Editing a minibinder against a mycobacterial DUF732 protein

The target was a DUF732 domain-containing protein from Mycobacterium, and the sequence used may represent just one domain of it. Its site combined an exposed strand with a neighbouring surface of helices and loops. Every structure here was computed, and each effect described rests on a prediction of interface quality rather than on a measurement.

Target sequence: MGVYLSRDKTATSPGPQTVTISASSAAIAPADGADAQFLSLLDGYGIKDNGKAAIRQRFMELGHHTCFLLLPPRPQSLELTVNNILSAQDQDTAAGNRWPMRFTHDDAEHLAQSAITAYCPSAQK

Starting binder, 84 residues: MSEYMKRILEWAKEQLGSEPKKLIISLFVNGSGDVEVSLMVFRDPDSPELAVSIWVDKNEFKGLNEEELKEKALEKIVEAIEEL

Modelled complex:
Amino acid sequence: MGVYLSRDKTATSPGPQTVTISASSAAIAPADGADAQFLSLLDGYGIKDNGKAAIRQRFMELGHHTCFLLLPPRPQSLELTVNNILSAQDQDTAAGNRWPMRFTHDDAEHLAQSAITAYCPSAQK
Amino acid sequence: MSEYMKRILEWAKEQLGSEPKKLIISLFVNGSGDVEVSLMVFRDPDSPELAVSIWVDKNEFKGLNEEELKEKALEKIVEAIEEL
């Protein structure tokens, strides 16, 4: 599983490819700080990336993907997003990319809730 | 502008009732290598309102250069919209 990120112009690796496309009207720069808010919320829950940028990026990808799953017109359940996060941990471990902490269900739920707050608060209806 | 992009913008405008300010298209790859092509639509730059996605066999993306990849992603998003 991977998550897109607008503005990623760095070298690609195997996995998600990112495409950012502006709407027909002139694009207004996205509000700075959503990623920072998300990471701050994770820190408050004790969710650690141990300073590893690849892990931080992975958490942000999962947070963005949570929003892809929760927004209309066909929103999925929060529990599906939690299970996707736990499955991503298992997939990353199998690929040799162990996370610095083992997520419990509560950890995955906190990541998903943090993503809703930072990225898609409208999904909390 | 790609004809697929025009179709996507028309759909987004219809759903929102106004012009979207930003679209993000992302490709997510699972453990089997299959690709989830996803669109997120923003009413305002920090206000995502709609999302749609579709799973695509990894082989459909094989051998594509950057422009072909972008066009393929747009095509798949239109397909997802039409399946709604």
């Amino acid at each position: 599983m991977g998550v897109y990120l607008s503005r990623d112009k760095t070298a690609t690796s195997p996995g998600p490819q990112t495409v950012t496309i502006s709407a027909s009207s002139a694009a207004i720069a996205p509000a700075d700080g959503a990623d920072a808010q998300f990471l701050s919320l994770l820190d408050g829950y004790g969710i650690k990336d141990n300073g590893k940028a690849a892990i931080r990026q992975r958490f942000m990808e999962l947070g963005h993907h949570t929003c892809f799953l929760l927004l209309p017109p066909r929103p999925q359940s929060l529990e599906l997003t939690v299970n996707n996060i736990l499955s991503a941990q298992d997939q990353d471990t199998a690929a040799g990319n162990r996370w610095p902490m083992r997520f419990t269900h509560d950890d995955a739920e906190h990541l998903a809730q943090s993503a809703i707050t930072a990225y898609c608060p409208s999904a909390q209806k | 502008m790609s004809e697929y992009m025009k179709r996507i913008l028309e759909w987004a405008k219809e759903q929102l009732g106004s012009e979207p300010k930003k679209l993000i298209i992302s490709l997510f790859v699972n453990g089997s290598g299959d690709v989830e092509v996803s669109l997120m639509v923003f009413r305002d730059p920090d206000s995502p309102e709609l999302a749609v996605s579709i799973w695509v066999d990894k082989n459909e993306f094989k051998g594509l250069n950057e422009e072909e990849l972008k066009e393929k992603a747009l095509e798949k998003i239109v397909e997802a919209i039409e399946e709604l």

At the start, the binder's first strand paired with the target strand, its Leu23, Ile25 and Leu27 making backbone hydrogen bonds to the target's Ile21, Val19 and Gln17. Its other strands covered the target's His65, Phe68, Leu71 and Pro72. Each round edited the best binder so far, called the parent.

Round 1 changed isoleucine 24 to lysine, valine 29 to proline and lysine 70 to glutamine. Ile24 had grazed the target's Val19 and Phe68, Val29 had brushed the target's N-terminus, and Lys70 had no steady contact. Computed binding stayed about level, and the parent was kept. The pose shifted, but Lys24 made only glancing contacts and the other new residues made no steady ones, which may explain the lack of gain.

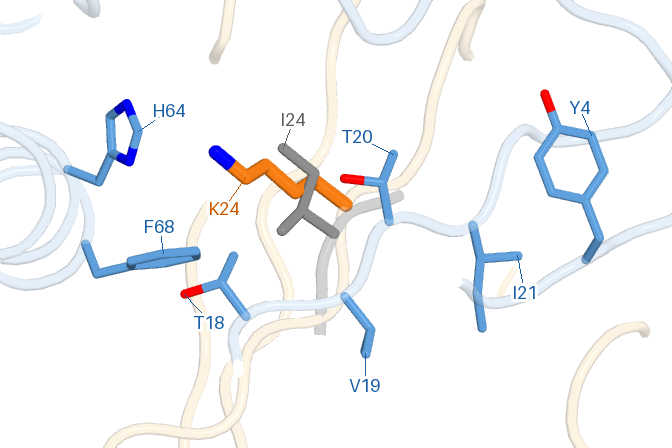
Isoleucine 24 to lysine, with the old side chain gray, the new one orange, and target residues including Val19, Thr20 and Phe68 blue. Dashes in these pictures mark polar contacts in a single prediction; the description keeps to bonds found in a majority of the models.

Round 2 took leucine 27 to valine and alanine 51 to glycine. Leu27 had paired with the target's Gln17, while Ala51, on the third strand, lay against the target's Phe68 and Leu71 and bonded to the backbone of its Pro72. The pair was predicted to diminish binding and was dropped. No reliable pose emerged, so there were no contacts to read. Glycine removes a packing methyl group and loosens a strand, a plausible cause, though the valine may have contributed.

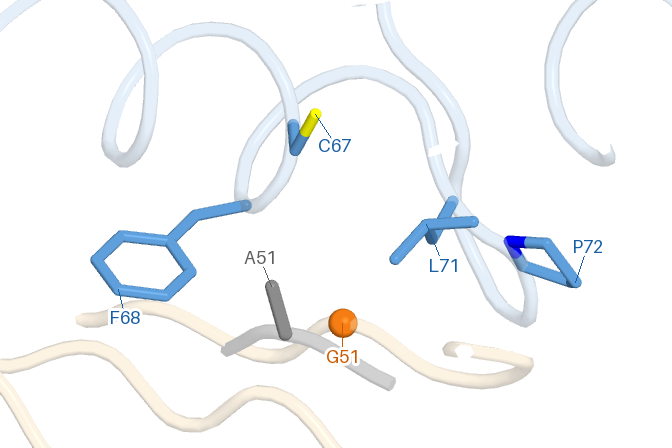
Alanine 51 to glycine, shown with the target's Cys67, Phe68, Leu71 and Pro72.

Round 3 combined glutamate 19 to proline, at a loop position with no steady target contact, and isoleucine 24 to lysine, where the old contacts were faint. Computed binding went up, and this design became the parent. In a shifted pose, Lys24 rested against the target's Thr20. Pro19 stayed off the target, but may have stiffened the loop leading into the first strand. The credit could not be divided between them.

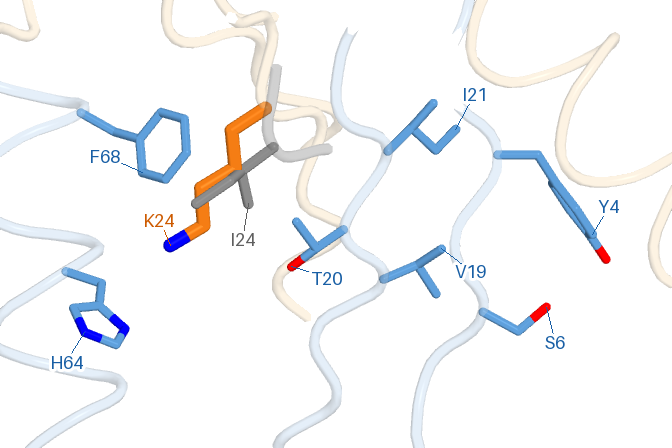
Isoleucine 24 to lysine, near the target's Val19, Thr20 and Ile21.

In round 4 the edits were leucine 9 to glutamine, lysine 24 to arginine and glycine 31 to isoleucine. Leu9 had no steady contact, Lys24 lay on the target's Thr20, and the backbone of Gly31 bonded to the target's Gln91. Computed binding went down sharply, so the parent stood. Arg24 and Ile31 preserved those interactions, with Ile31 adding some packing, while the binder's Phe28 left the target's Glu61. These modest changes hardly explain the drop; losing a helix leucine or a flexible loop glycine may have strained the binder itself.

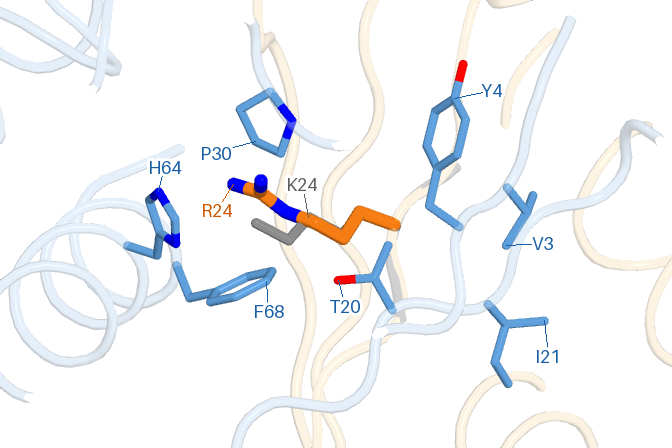
Lysine 24 to arginine, with target residues including Thr20, Ile21 and Pro30.

Round 5 made a single edit, serine 38 to glycine, where the second strand sat against the target's Phe68. It was predicted to boost binding greatly and was carried forward. Gly38 itself scarcely touched the ring, but the binder resettled, its Glu36 now packing against the target's His65 and Phe68 and its Met40 against the target's His64. Some packing was lost, including that of Lys24 on the target's Thr20, though the lysine now formed a salt bridge with the target's Asp32. Removing the side chain probably let the sheet fit more closely around the target helix.

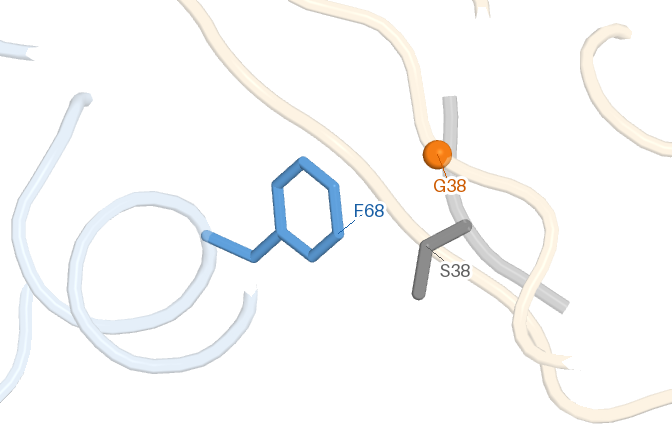
Serine 38 to glycine, beside the target's Phe68.

Round 6 changed glutamate 49 to isoleucine, at a position that skimmed the target's Leu71, Pro72 and Ser122. Computed binding was essentially unchanged, and the edit was not kept. Isoleucine skimmed the same residues, suggesting that this position was too peripheral for a hydrophobic side chain to bury much surface.

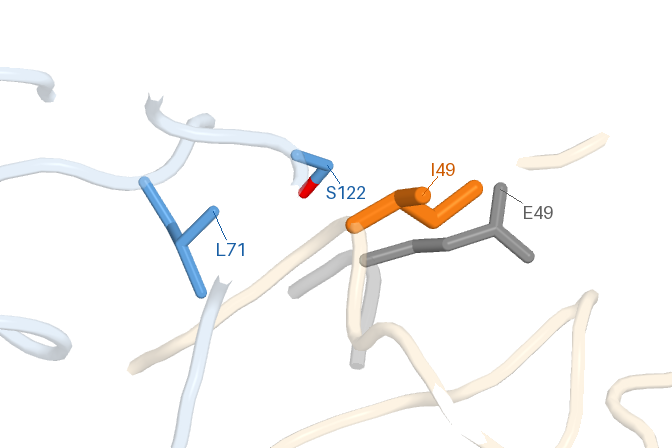
Glutamate 49 to isoleucine, with the target's Leu71 and Ser122.

Round 7 returned lysine 24 to isoleucine, replacing the side chain that paired with the target's Asp32. This alone sent computed binding down steeply, and the lysine was retained. Ile24 only brushed the target strand. Farther away, the binder's Met40 lost the target's His64, and its Pro48 lost the target's Leu71 and Tyr119. A short, uncharged side chain cannot make the salt bridge, which had probably helped seat the whole sheet.

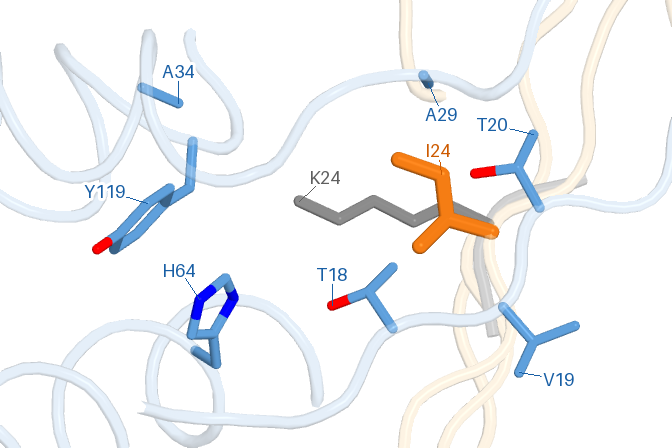
Lysine 24 to isoleucine, with target residues including Thr18, Val19 and Thr20.

Round 8 brought together serine 26 to threonine, valine 29 to proline and leucine 39 to isoleucine. Ser26 had lightly touched the target's Thr20, His64 and Phe68, Leu39 had grazed that same phenylalanine, and Val29 had no steady contact. Up went computed binding, and all three edits passed into the new parent. The pose moved, placing Thr26 on the target's Thr18 and Pro29 on its Gly15 and Pro16, while Ile39 remained marginal. The binder's Phe61 and Leu69 reached the target's Pro14, and its Lys22 joined the pairing with the target's Asp32. Threonine and isoleucine both favor strands, and the proline may have shaped the strand's end to suit the target loop, but no edit was isolated.

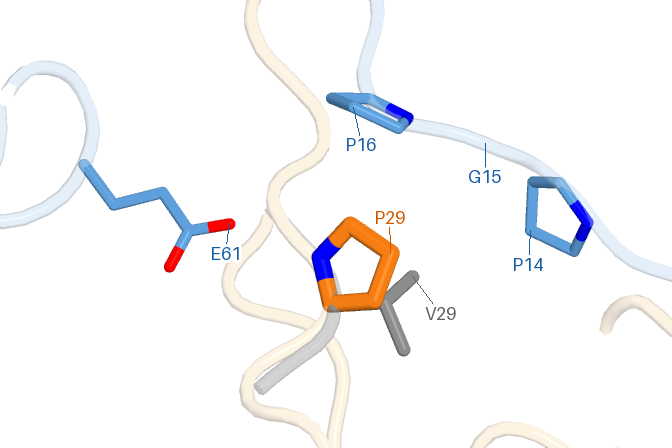
Valine 29 to proline, with the old binder laid onto the new pose, by the target's Pro14, Gly15 and Pro16.

Round 9 changed glycine 38 to phenylalanine and phenylalanine 61 to tryptophan. Gly38 had been just in reach of the target's Phe68, and Phe61 had rested on the target's Pro14. The combination was predicted to diminish binding severely and was discarded. Phe38 did pack against the target's His65 and Phe68, but the pose shifted, Trp61 found no steady contact, and the binder's Lys22 lost its salt bridge. A ring at 38 may have propped the sheet away from the helix, consistent with glycine's advantage over serine, although the tryptophan could share the blame.

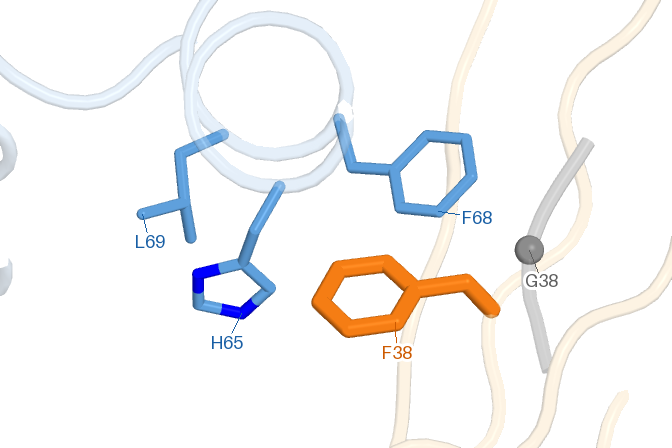
Glycine 38 to phenylalanine, facing the target's His65, Phe68 and Leu69.

Round 10 tried glutamine 15 to methionine, leucine 23 to lysine and leucine 69 to tyrosine. Gln15 had brushed the target's Pro73, Leu23 had paired with its Ile21, and Leu69 had packed on its Pro14. Computed binding went down, leaving the parent in place. Met15 stayed peripheral, and neither Lys23 nor Tyr69 held a steady contact. In the altered pose, the binder's Met5, Leu9 and Lys21 also came away from the target's Ile21 and Ala23. Perhaps a charge at 23 disturbed the hydrophobic packing behind this end of the strand pair.

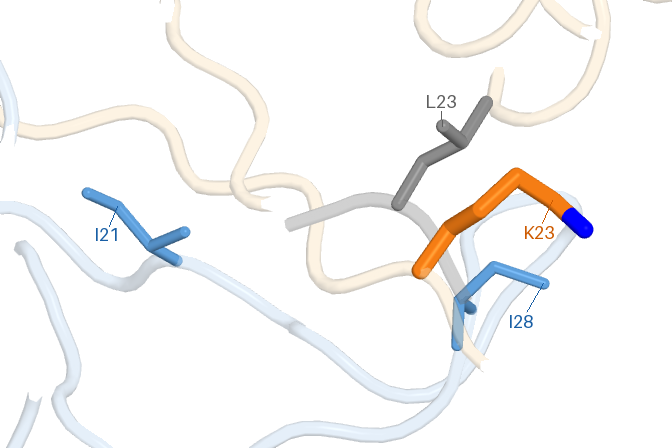
Leucine 23 to lysine, with the target's Ile21 and Ile28.

Round 11 edited the second strand, taking methionine 40 to glutamine and phenylalanine 42 to tyrosine. Met40 had nestled against the target's His64, Cys67 and Phe68, whereas Phe42 had barely reached its Asp32. A large fall in computed binding followed, and neither edit was kept. Both new side chains made only light contacts, and the binder lost its Lys22 salt bridge and the packing of its Phe61. A polar amide probably suited this largely hydrophobic patch less well than methionine, though an effect of the tyrosine could not be excluded.

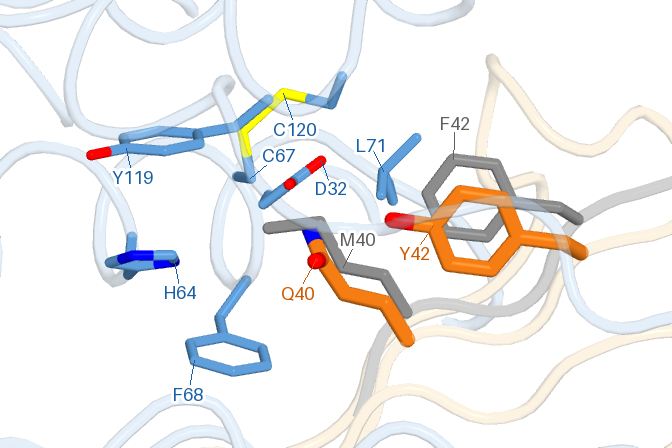
Methionine 40 to glutamine and phenylalanine 42 to tyrosine, with target residues including Asp32, Cys67, Phe68 and Tyr119.

Round 12 changed lysine 22 to leucine and lysine 24 to tyrosine. The lysines had lain on the target's Thr20 and Thr18, respectively, and both had paired with its Asp32. These edits were predicted to diminish binding, so the parent remained. Leu22 found the target's Pro30 and Tyr24 its Thr20, but the pose shifted and the hold on the target's Pro14 and Gly15 was lost. The new packing apparently did not make up for the missing charges.

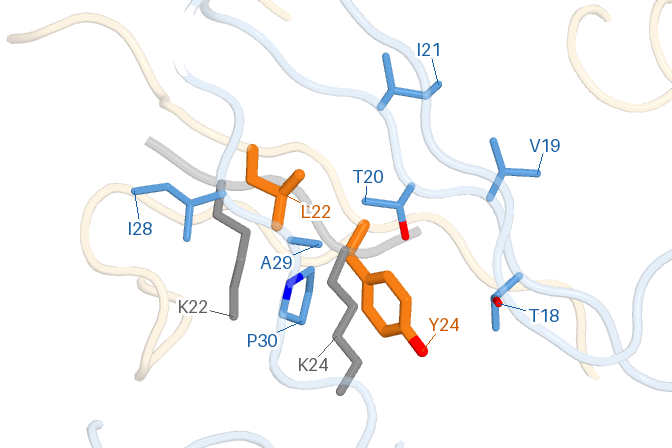
Lysine 22 to leucine and lysine 24 to tyrosine, with target residues including Thr18, Thr20 and Pro30.

Round 13 took lysine 24 to aspartate, glutamate 66 to aspartate and leucine 69 to phenylalanine. Lys24 had engaged the target's Thr18 and Asp32, Leu69 had met its Pro14, and Glu66 had no steady partner. Computed binding went down, and the edits were set aside. With the pose changed, Asp24 only grazed the target's Thr20, Phe69 only grazed its Ala23, and the binder's Lys22 salt bridge also broke. Repulsion from the target's Asp32 is a reasonable guess, but the other edits cloud it.

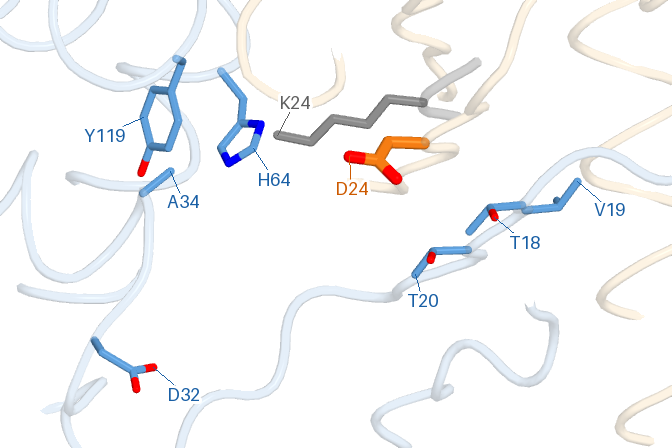
Lysine 24 to aspartate, with target residues including Thr18, Thr20 and Asp32.

Round 14 paired alanine 51 to valine with leucine 64 to arginine. Ala51 had sat against the target's Phe68, Leu71 and Pro72, while the binder's Leu64 had no steady contact. Computed binding dropped a long way, and the parent was retained. Val51 kept the alanine's contacts and Arg64 stayed off the target, yet the pose shifted, costing the binder its Lys24 salt bridge and its Trp11 contact with the target's Pro73. Valine may have been too bulky for a close fit, or arginine may have unsettled the binder's fold.

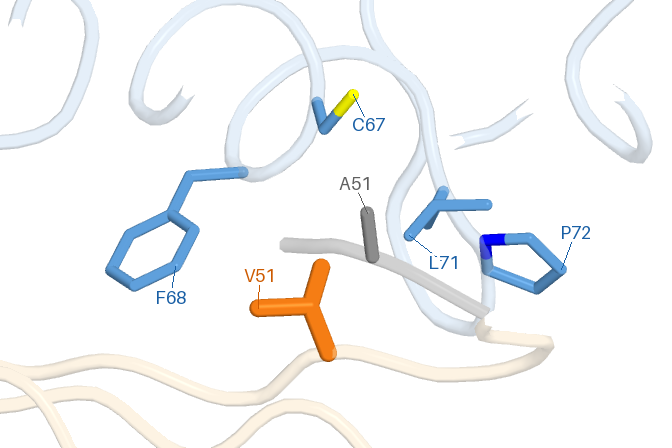
Alanine 51 to valine, shown with the target's Cys67, Phe68, Leu71 and Pro72.

Round 15 changed only leucine 27 to glutamine, where the backbone bonded to the target's Gln17. Computed binding hardly moved, and the parent stayed. Gln27 preserved the bond, while nearby packing gains and losses seemed to balance. The position apparently worked mainly through its backbone.

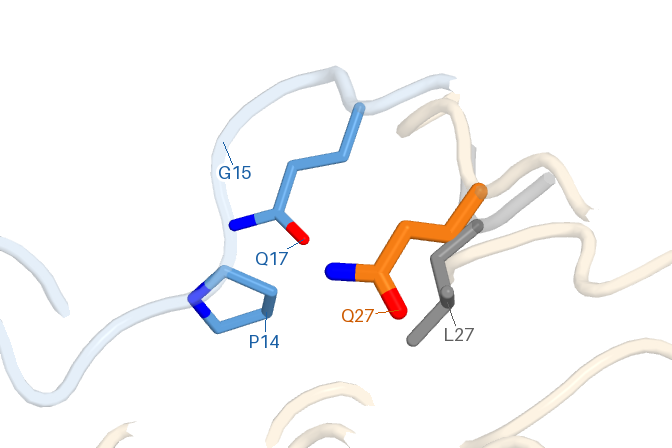
Leucine 27 to glutamine, near the target's Pro14, Gly15 and Gln17.

Round 16 combined lysine 24 to isoleucine with leucine 84 to glutamate. Lys24 had contacted the target's Thr18 and Asp32, and the terminal Leu84 had packed against its Pro73 and Arg74. The pair was predicted to diminish binding greatly and was rejected. The pose shifted, Ile24 had no steady contact, and the binder lost its packing on the target's Ile21 and Ala23. Glu84 barely reached the target's Arg74 despite their opposite charges. Round 7 suggests that losing the lysine could suffice, so the glutamate's share is uncertain.

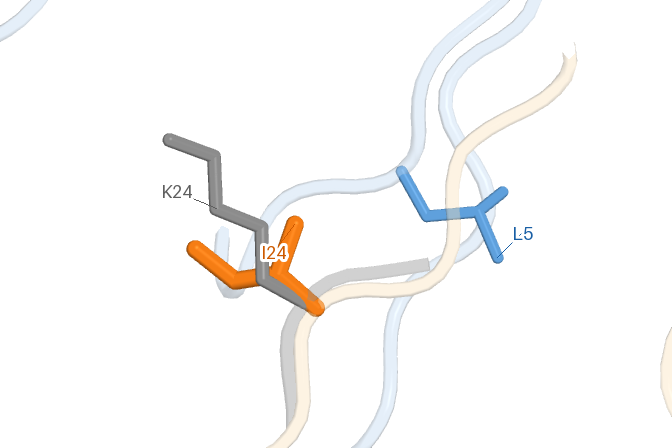
Lysine 24 to isoleucine, with the old binder laid onto the new pose and the target's Leu5 drawn.

The best design overall came from round 8, with a confidently predicted interface and computed binding far above that of the start. It carried Pro19, Lys24, Thr26, Pro29, Gly38 and Ile39.

Final binder: MSEYMKRILEWAKEQLGSPPKKLKITLFPNGSGDVEVGIMVFRDPDSPELAVSIWVDKNEFKGLNEEELKEKALEKIVEAIEEL

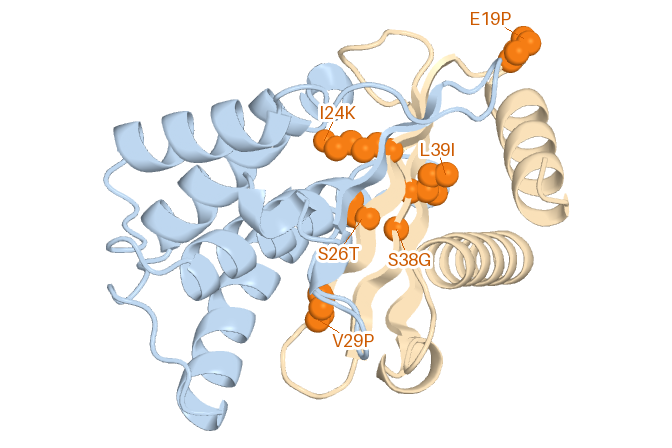
The whole final complex, with the target pale blue, the binder pale orange and the side chains that differ from the start as orange spheres.

Against this target, the predictions favor a binder strand whose positions 21, 23, 25 and 27 pair with the target backbone from Ala23 to Gln17, with lysines at 22 and 24 facing the target's Asp32. They also favor leaving room for the target's Phe68, with glycine at binder position 38, flanked by Glu36 against the target's His65 and a hydrophobic Met40. Lys24 and Gly38 have the firmest support, since each was tested by a single edit.

Evidence from combined edits favors the binder's small Ala51, its Thr26 and Pro29 along the target strand and adjoining loop, and its hydrophobic Leu23, Phe61, Leu69 and Leu84. Binder positions 27 and 49 each tolerated the one isolated change tried. The predictions argue against removing the positive charge at 24 and, more tentatively, against bulk at 38 or 51, glycine at 51, and polar side chains at 23 or 40.